# Fitting a minibinder to a glutaredoxin-like protein

How does a small helical protein cover a surface where greasy and charged groups sit side by side? This site, on a glutaredoxin-like protein from Mortierellaceae, mixes methionines and a phenylalanine with lysines, arginines and aspartates. Burying the first kind is generally favorable, while burying the second without partners is costly.

Target sequence: MSVLPRLTLFTKANCGLCTTAKEALTRVQAKVPFELDEIDIYATPENVNYQKYMFDVPVVEMNGRVAMMHRVDQSKLIEILQSEQFKDIPLGQHNHEASK

Starting binder, 67 residues: QSIEEIIKKSKTPQEMHDFYSSLYIKYAPPNMFYEEDKESPEFYKEMKRIKKLLMKKYLKLEKLKNQ

Folding the sequences together gives this model.
Amino acid sequence: MSVLPRLTLFTKANCGLCTTAKEALTRVQAKVPFELDEIDIYATPENVNYQKYMFDVPVVEMNGRVAMMHRVDQSKLIEILQSEQFKDIPLGQHNHEASK
Amino acid sequence: QSIEEIIKKSKTPQEMHDFYSSLYIKYAPPNMFYEEDKESPEFYKEMKRIKKLLMKKYLKLEKLKNQ
């Protein structure tokens, strides 16, 4: 029994690759369930923590770890999601106990 | 054009991002997001070098804008 994978897409404005990545994630989500959050790395200009990705967006994190940068490979993402769809992901709450 | 010449001519963070992303897309090995892909250490080493050059250029341009 496991929760759905949580993916976060980091983007910026005026980013064609980011638009393409969002479309790709939407297509994968229609086939394989996961939760998706989107963060614009410049949404709070006074907080520069997200600017670590300024040259790398679009960035997809899965459960807090970077999974893909620059583009979304739909076939590879589906492969990853299907292999772990009903298990704890390595960054889940069991990772530090070596329970996998 | 050499990578250094391209970076030298870059004027905006958007140009730098577009260039860097194009290198990843064109040359990255198939499993580039999994750091466990040890078969391409030279690619990742070069991309780290290029990102350092881009960050250095970005910071230089930001200093000039603040004058």
């Amino acid at each position: 029994m496991s929760v759905l994978p949580r993916l976060t897409l980091f983007t910026k404005a005026n980013c064609g690759l980011c638009t393409t990545a969002k479309e790709a994630l939407t297509r994968v989500q229609a086939k394989v369930p996961f939760e998706l959050d989107e963060i614009d790395i410049y949404a709070t200009p006074e907080n520069v923590n997200y600017q670590k990705y300024m040259f790398d967006v679009p960035v997809v994190e899965m459960n807090g770890r970077v999974a893909m940068m620059h583009r979304v490979d739909q076939s590879k993402l589906i492969e990853i999601l299907q292999s772990e769809q009903f298990k704890d992901i390595p960054l889940g709450q069991h990772n530090h106990e070596a329970s996998k | 054009q050499s990578i250094e010449e391209i970076i030298k001519k870059s004027k905006t963070p958007q140009e730098m991002h577009d260039f860097y992303s194009s290198l990843y897309i064109k040359y990255a090995p198939p499993n580039m997001f999994y750091e466990e892909d040890k078969e391409s250490p030279e690619f990742y080493k070069e991309m780290k070098r290029i990102k350092k050059l881009l960050m250095k250029k970005y910071l230089k341009l930001e200093k000039l804008k603040n004058q």

All structures and outcomes here are computed predictions, not laboratory measurements. Each trial adds mutations to the reference, the best design so far. Residues belong to the binder unless marked as the target's.

## Helix 2, helix 4 and the loop

What happens with H17->L and M55->S? The variant greatly underperforms the starting design in silico and cannot be placed reliably on the target. H17, on helix 2, hydrogen-bonds to target K12 and the backbone of target V57, and both it and M55, on helix 4, touch target F55. Leucine cannot make those bonds and serine offers little nonpolar surface, so either could be responsible.

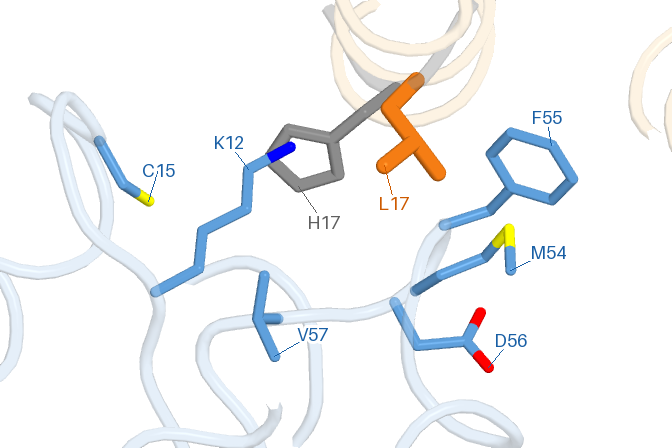
H17->L is overlaid on the reference pose, with the old side chain gray, the new one orange, and target residues including K12, F55 and V57 blue. Throughout, dashed lines are the polar contacts of just the one model drawn; only those that persist from model to model count as bonds in the text.

How do Y34->A, K51->F and Y58->L fare? They are predicted to be very harmful, leaving the binder's position uncertain. Y34, on helix 3, has no steady partner here, but on helix 4, K51 pairs with target D56 and Y58 rests on target M54. Removing the lysine's charge plausibly contributes.

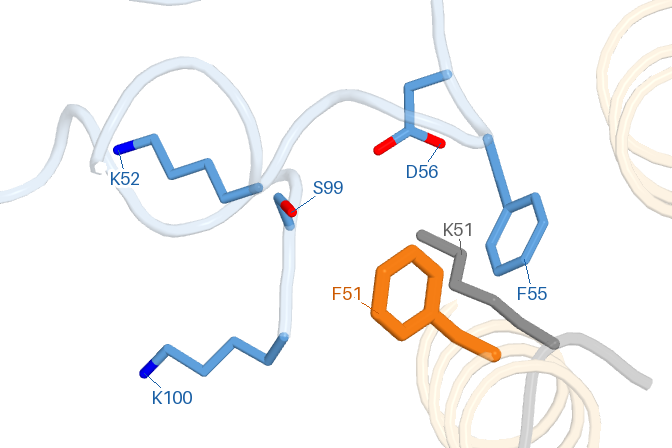
K51->F is shown with target K52, F55 and D56.

What about S21->I, F33->I and Y58->M? This set is far inferior by the score, with no dependable binding arrangement. Isoleucine lacks the hydroxyl that links S21, on helix 2, to target H70. The other mutations remove rings that lie against target A67 and M68 (loop residue F33) and target M54 (Y58), so several losses may add up.

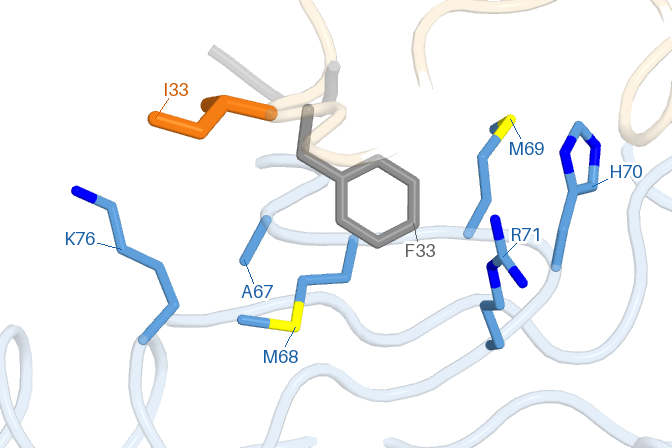
F33->I appears beside target A67, M68 and M69.

Where do S21->F, F33->L and K51->L lead? They are predicted to be strongly deleterious, and no clear complex emerges. The new side chains can supply neither the hydrogen bond to target H70 nor the salt bridge to target D56. Extra hydrophobicity apparently does not compensate.

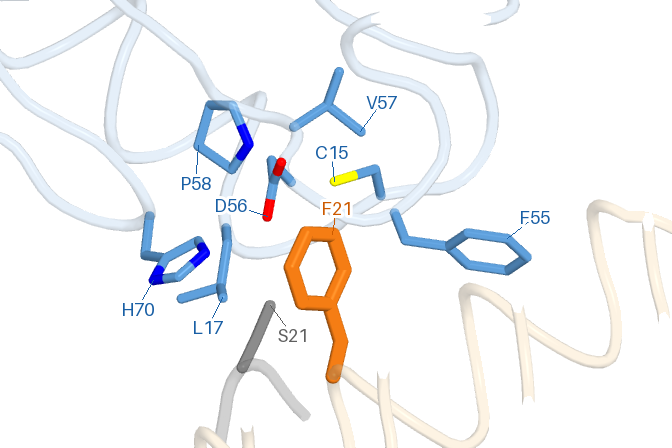
S21->F is drawn with target L17, V57 and H70.

What follows from I25->E, F33->L and L54->Q? The design underperforms badly in silico, without a trustworthy placement. In the reference, I25 on helix 2 touches target L17, and L54 on helix 4 touches target F55. Polar replacements probably suit these greasy partners poorly.

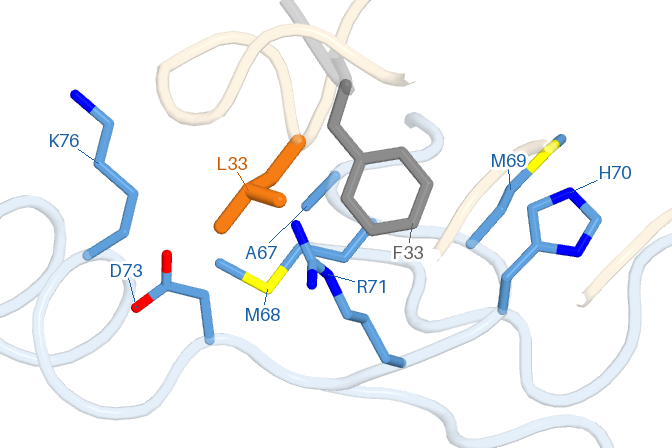
F33->L is overlaid on the reference pose near target A67 and M68.

And H17->L paired with F33->L? The pair is predicted to be very harmful, and its position is unresolved. Leucine again forfeits the histidine's hydrogen bonds, a likely cost, though the loop's packing on target A67 and M68 may also suffer. The starting design remains the reference.

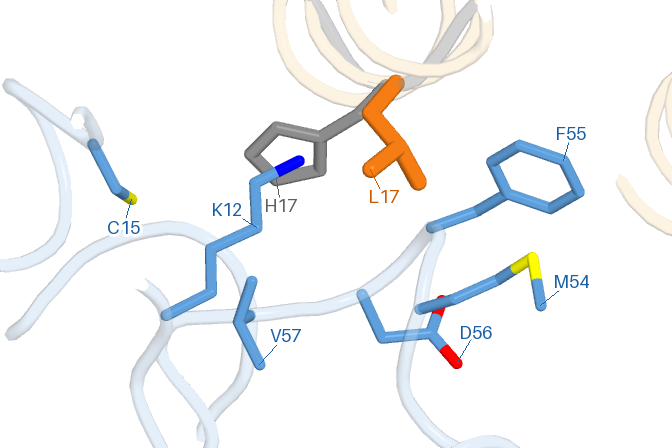
H17->L is overlaid on the reference pose among target K12, F55 and V57.

## Around target H70

What do Y20->R and M32->S do? They are predicted to be deleterious. Y20, on helix 2, lies against target F55 and H70, whereas arginine bonds to the backbone of target F55 and pairs with target D56. S21 also loses its hydrogen bond, while loop position 32 only grazes target R71 either way. The new polar links seem a poor trade for ring packing.

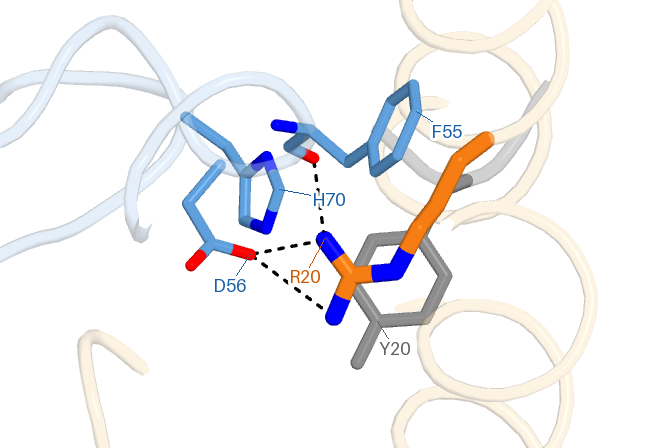
Y20->R is shown with target F55, D56 and H70.

How does Y20->R fare alongside F33->L? This variant is also inferior by the score. Arginine makes the same trade, and the S21 bond disappears again. L33 meets target M68, D73 and K76, and Q14 gains a bond to the backbone of target N14, but these additions appear insufficient.

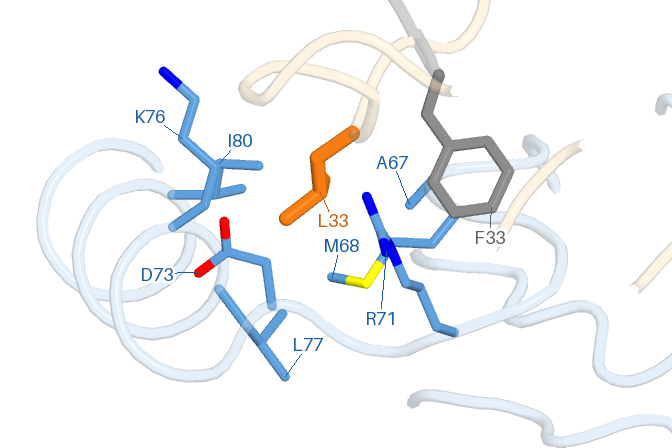
F33->L appears with target M68, D73 and K76.

What comes of I25->Q and M32->H? The design underperforms in silico. Glutamine only brushes target L17, where isoleucine packs against it, and H32 hardly reaches target M69. Thinner nonpolar contact may explain the result, together with loss of the bond from S21 to target H70.

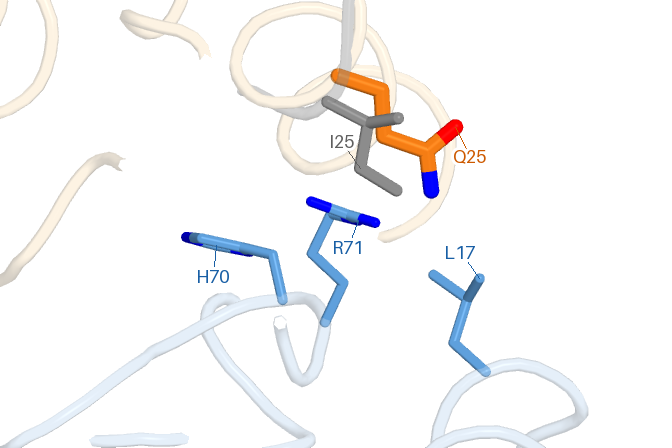
I25->Q is drawn beside target L17, H70 and R71.

What about D18->E and Y24->W? This pair outperforms the reference in silico, and both mutations are carried forward. Both sit on helix 2, where position 18 has no steady contact before or after. Tryptophan keeps the packing on target H70 and adds a hydrogen bond to it, making Y24->W the likelier contributor, though it is not tested alone.

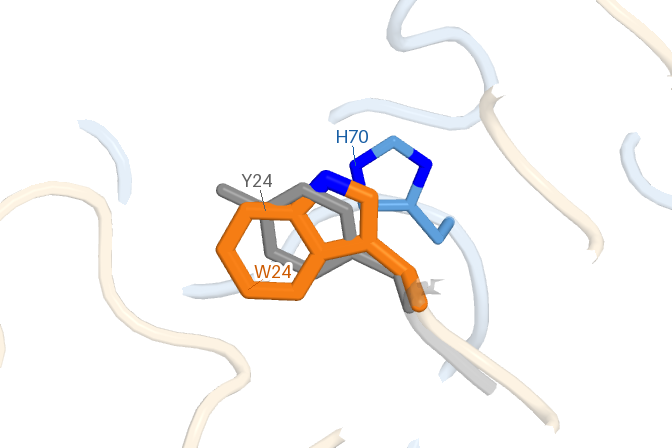
Y24->W is shown with target H70.

How does the new reference respond to S21->R, E36->N and K51->Q? They are predicted to be strongly deleterious, and the binder finds no convincing position. E36, on helix 3, has no steady partner at this stage. More plausible causes are bulky arginine replacing the serine bonded to target H70, and neutral glutamine ending the salt bridge to target D56.

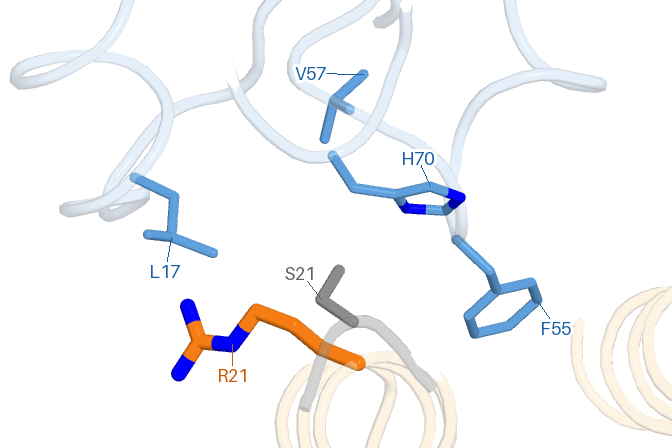
S21->R appears among target L17, F55, V57 and H70.

What is the effect of Y20->Q with E35->M? The variant is far inferior by the score, and its contacts cannot be assigned reliably. E35, on helix 3, only skims target V66, so suspicion falls mainly on losing the ring that lies against target F55 and H70.

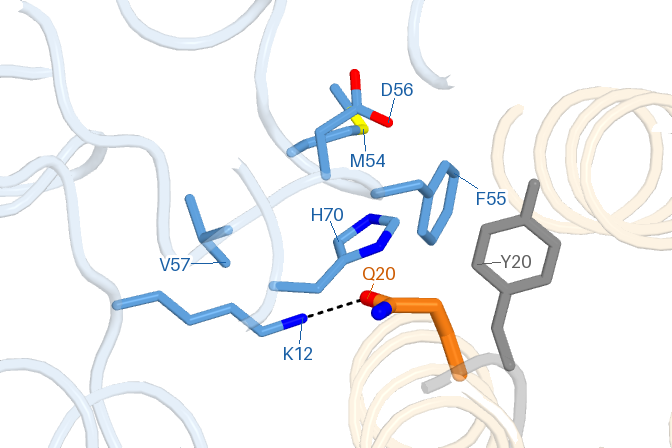
Y20->Q is drawn with target F55, D56 and H70.

## Helices 2 and 3 and the target strand

What happens with I25->L, F33->S and D37->L? The design outperforms the reference by a wide margin in silico and replaces it. L25 keeps contact with target L17 and also reaches target H70 and R71. In the outgoing reference, F33 touches target M68 and R71 and shares a backbone bond with target M69; S33 makes only glancing contacts.

Meanwhile, on helix 3, Y34 settles against target V66 and M69 and E36 pairs with target K76, although W24 on helix 2 loses its hydrogen bond. Position 37 has no steady contact either way. A smaller loop residue may let helix 3 approach the strand, but no single mutation can be credited.

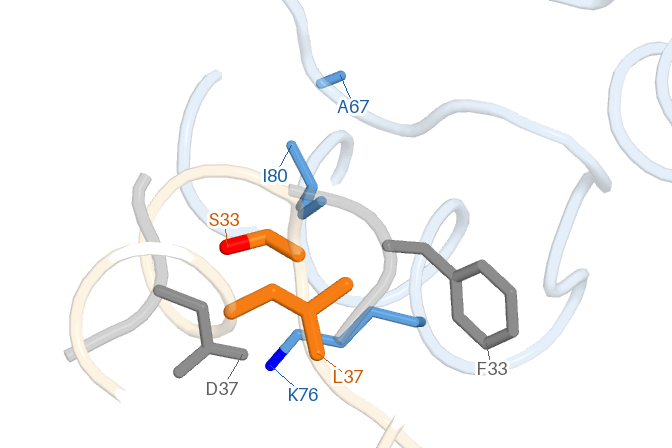
F33->S and D37->L are shown with target A67, K76 and I80, the old binder overlaid on the new pose.

Where do M16->I and Y20->N lead? They are predicted to be very harmful, with no reliable complex. Both original helix 2 residues touch target F55. Small, polar asparagine probably cannot replace the tyrosine ring, and branched isoleucine may fit differently from methionine.

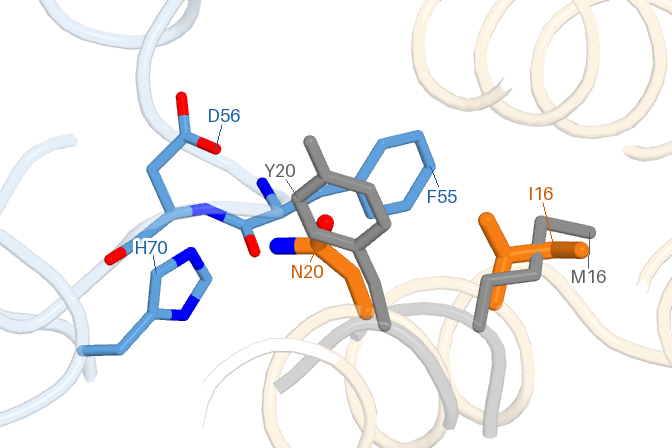
Y20->N and M16->I are overlaid on the reference pose beside target F55, D56 and H70.

How do Q14->M, Y20->H and Y34->A fare? The variant underperforms severely in silico, its placement uncertain. Methionine cannot reproduce the bonds from Q14, on helix 2, to target K12 and N14, and histidine shrinks the ring at position 20. Alanine could keep Y34's backbone bond to target A67, but hardly its packing across target V66, A67 and M69. Any of these losses could matter.

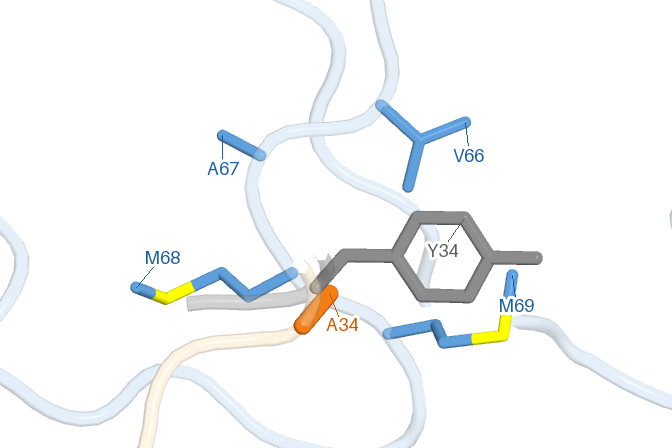
Y34->A is overlaid on the reference pose along target V66, A67, M68 and M69.

What do M32->F and E35->R bring? The result is inferior by the score. E35 now forms a salt bridge with target R65, so arginine there probably turns attraction into repulsion. Position 32 scarcely meets target K76 in either form. S21 gains packing on target H70, while Q14 loses its bond to target K12.

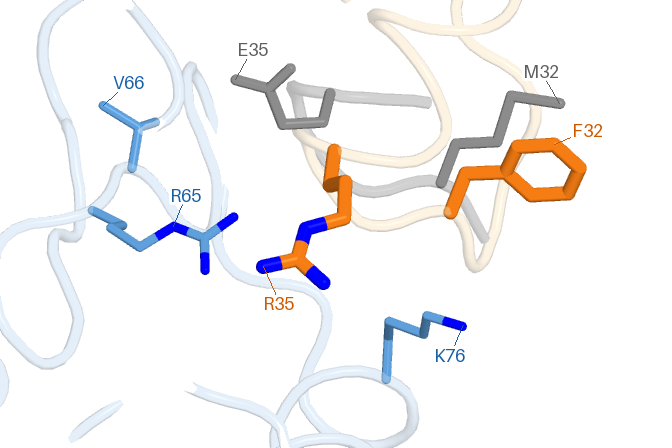
E35->R and M32->F appear with target R65, V66 and K76.

## Target F55 and its surroundings

What follows from S21->Y, E36->A and M55->V? They are predicted to be strongly deleterious, and the binder shifts. Tyrosine packs on target H70 in place of serine's hydrogen bond, and alanine gives up the salt bridge to target K76. V55 touches target Q51, M54 and F55, and K51 gains bonds to the target backbone, but Q14 loses its bonds to target K12 and N14, and H17 its bond to target K12. Bulk at position 21 may drive the shift.

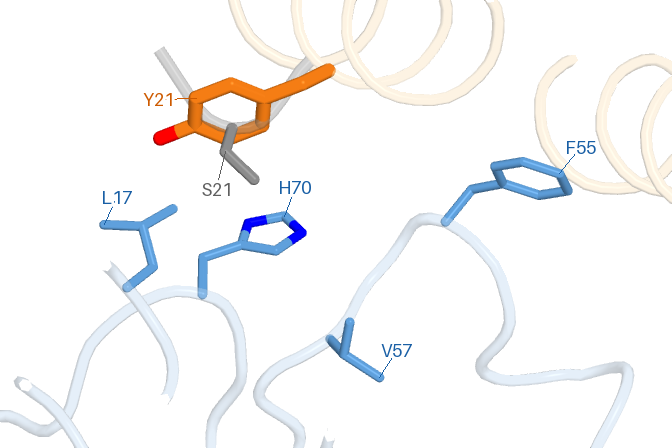
S21->Y is drawn with target L17, F55, V57 and H70.

And H17->D with W24->Y? The pair is far inferior by the score and has no settled position. Aspartate might seem suited to target K12, but it lacks the ring that fits against target K12, F55 and V57. W24 touches target M69 and H70; since the starting design accommodates tyrosine there, H17->D is the likelier cause.

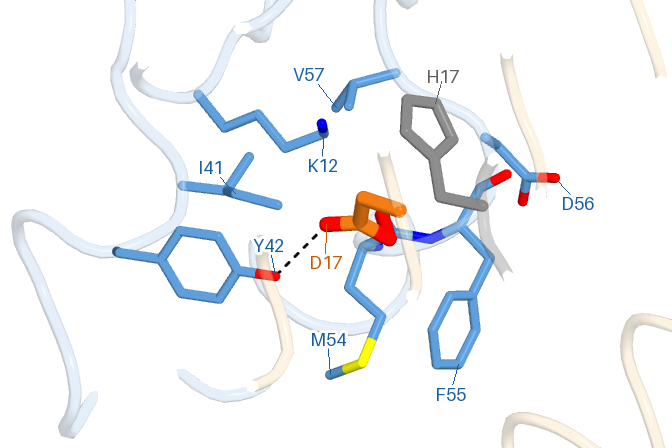
H17->D appears among target K12, F55, D56 and V57.

What is the effect of M16->Q and M55->V? They are predicted to be neutral, and the reference stays. Both new side chains still touch target F55, suggesting that these positions allow some variety while that contact survives.

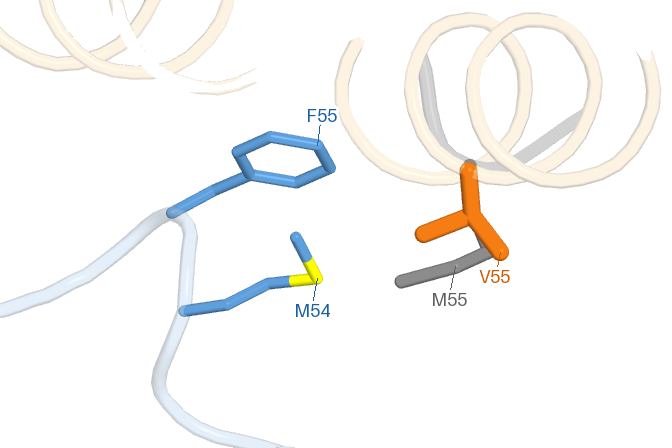
M55->V is shown beside target M54 and F55.

## The whole interface

Which design comes out best? The one carrying D18->E, Y24->W, I25->L, F33->S and D37->L, which far outperforms the start in silico and has a confidently predicted interface.

Final sequence: QSIEEIIKKSKTPQEMHEFYSSLWLKYAPPNMSYEELKESPEFYKEMKRIKKLLMKKYLKLEKLKNQ

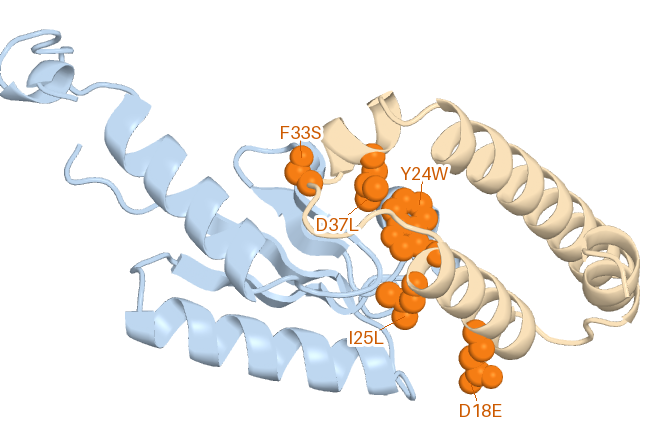
The final complex has the target in pale blue and the binder in pale orange, with side chains that differ from the start as orange spheres.

What does this target want from a binder? The predictions favor nonpolar cover for target M54 and F55, supplied by P13, M16, Y20, L54, M55 and Y58. Around target H70, they favor tyrosine at 20, a small hydrogen-bonding serine at 21, tryptophan at 24 and leucine at 25. Q14 and H17 provide hydrogen bonds around target K12. With a small residue at 33, Y34 lies along the target strand, while E35, E36 and K51 complement target R65, K76 and D56.

Because mutations come in groups, advice on single positions is an inference. The predictions tolerate some change at 16 and 55, but argue against replacing H17 or Y20, adding bulk at 21, making 25 polar, or removing or reversing the paired charges.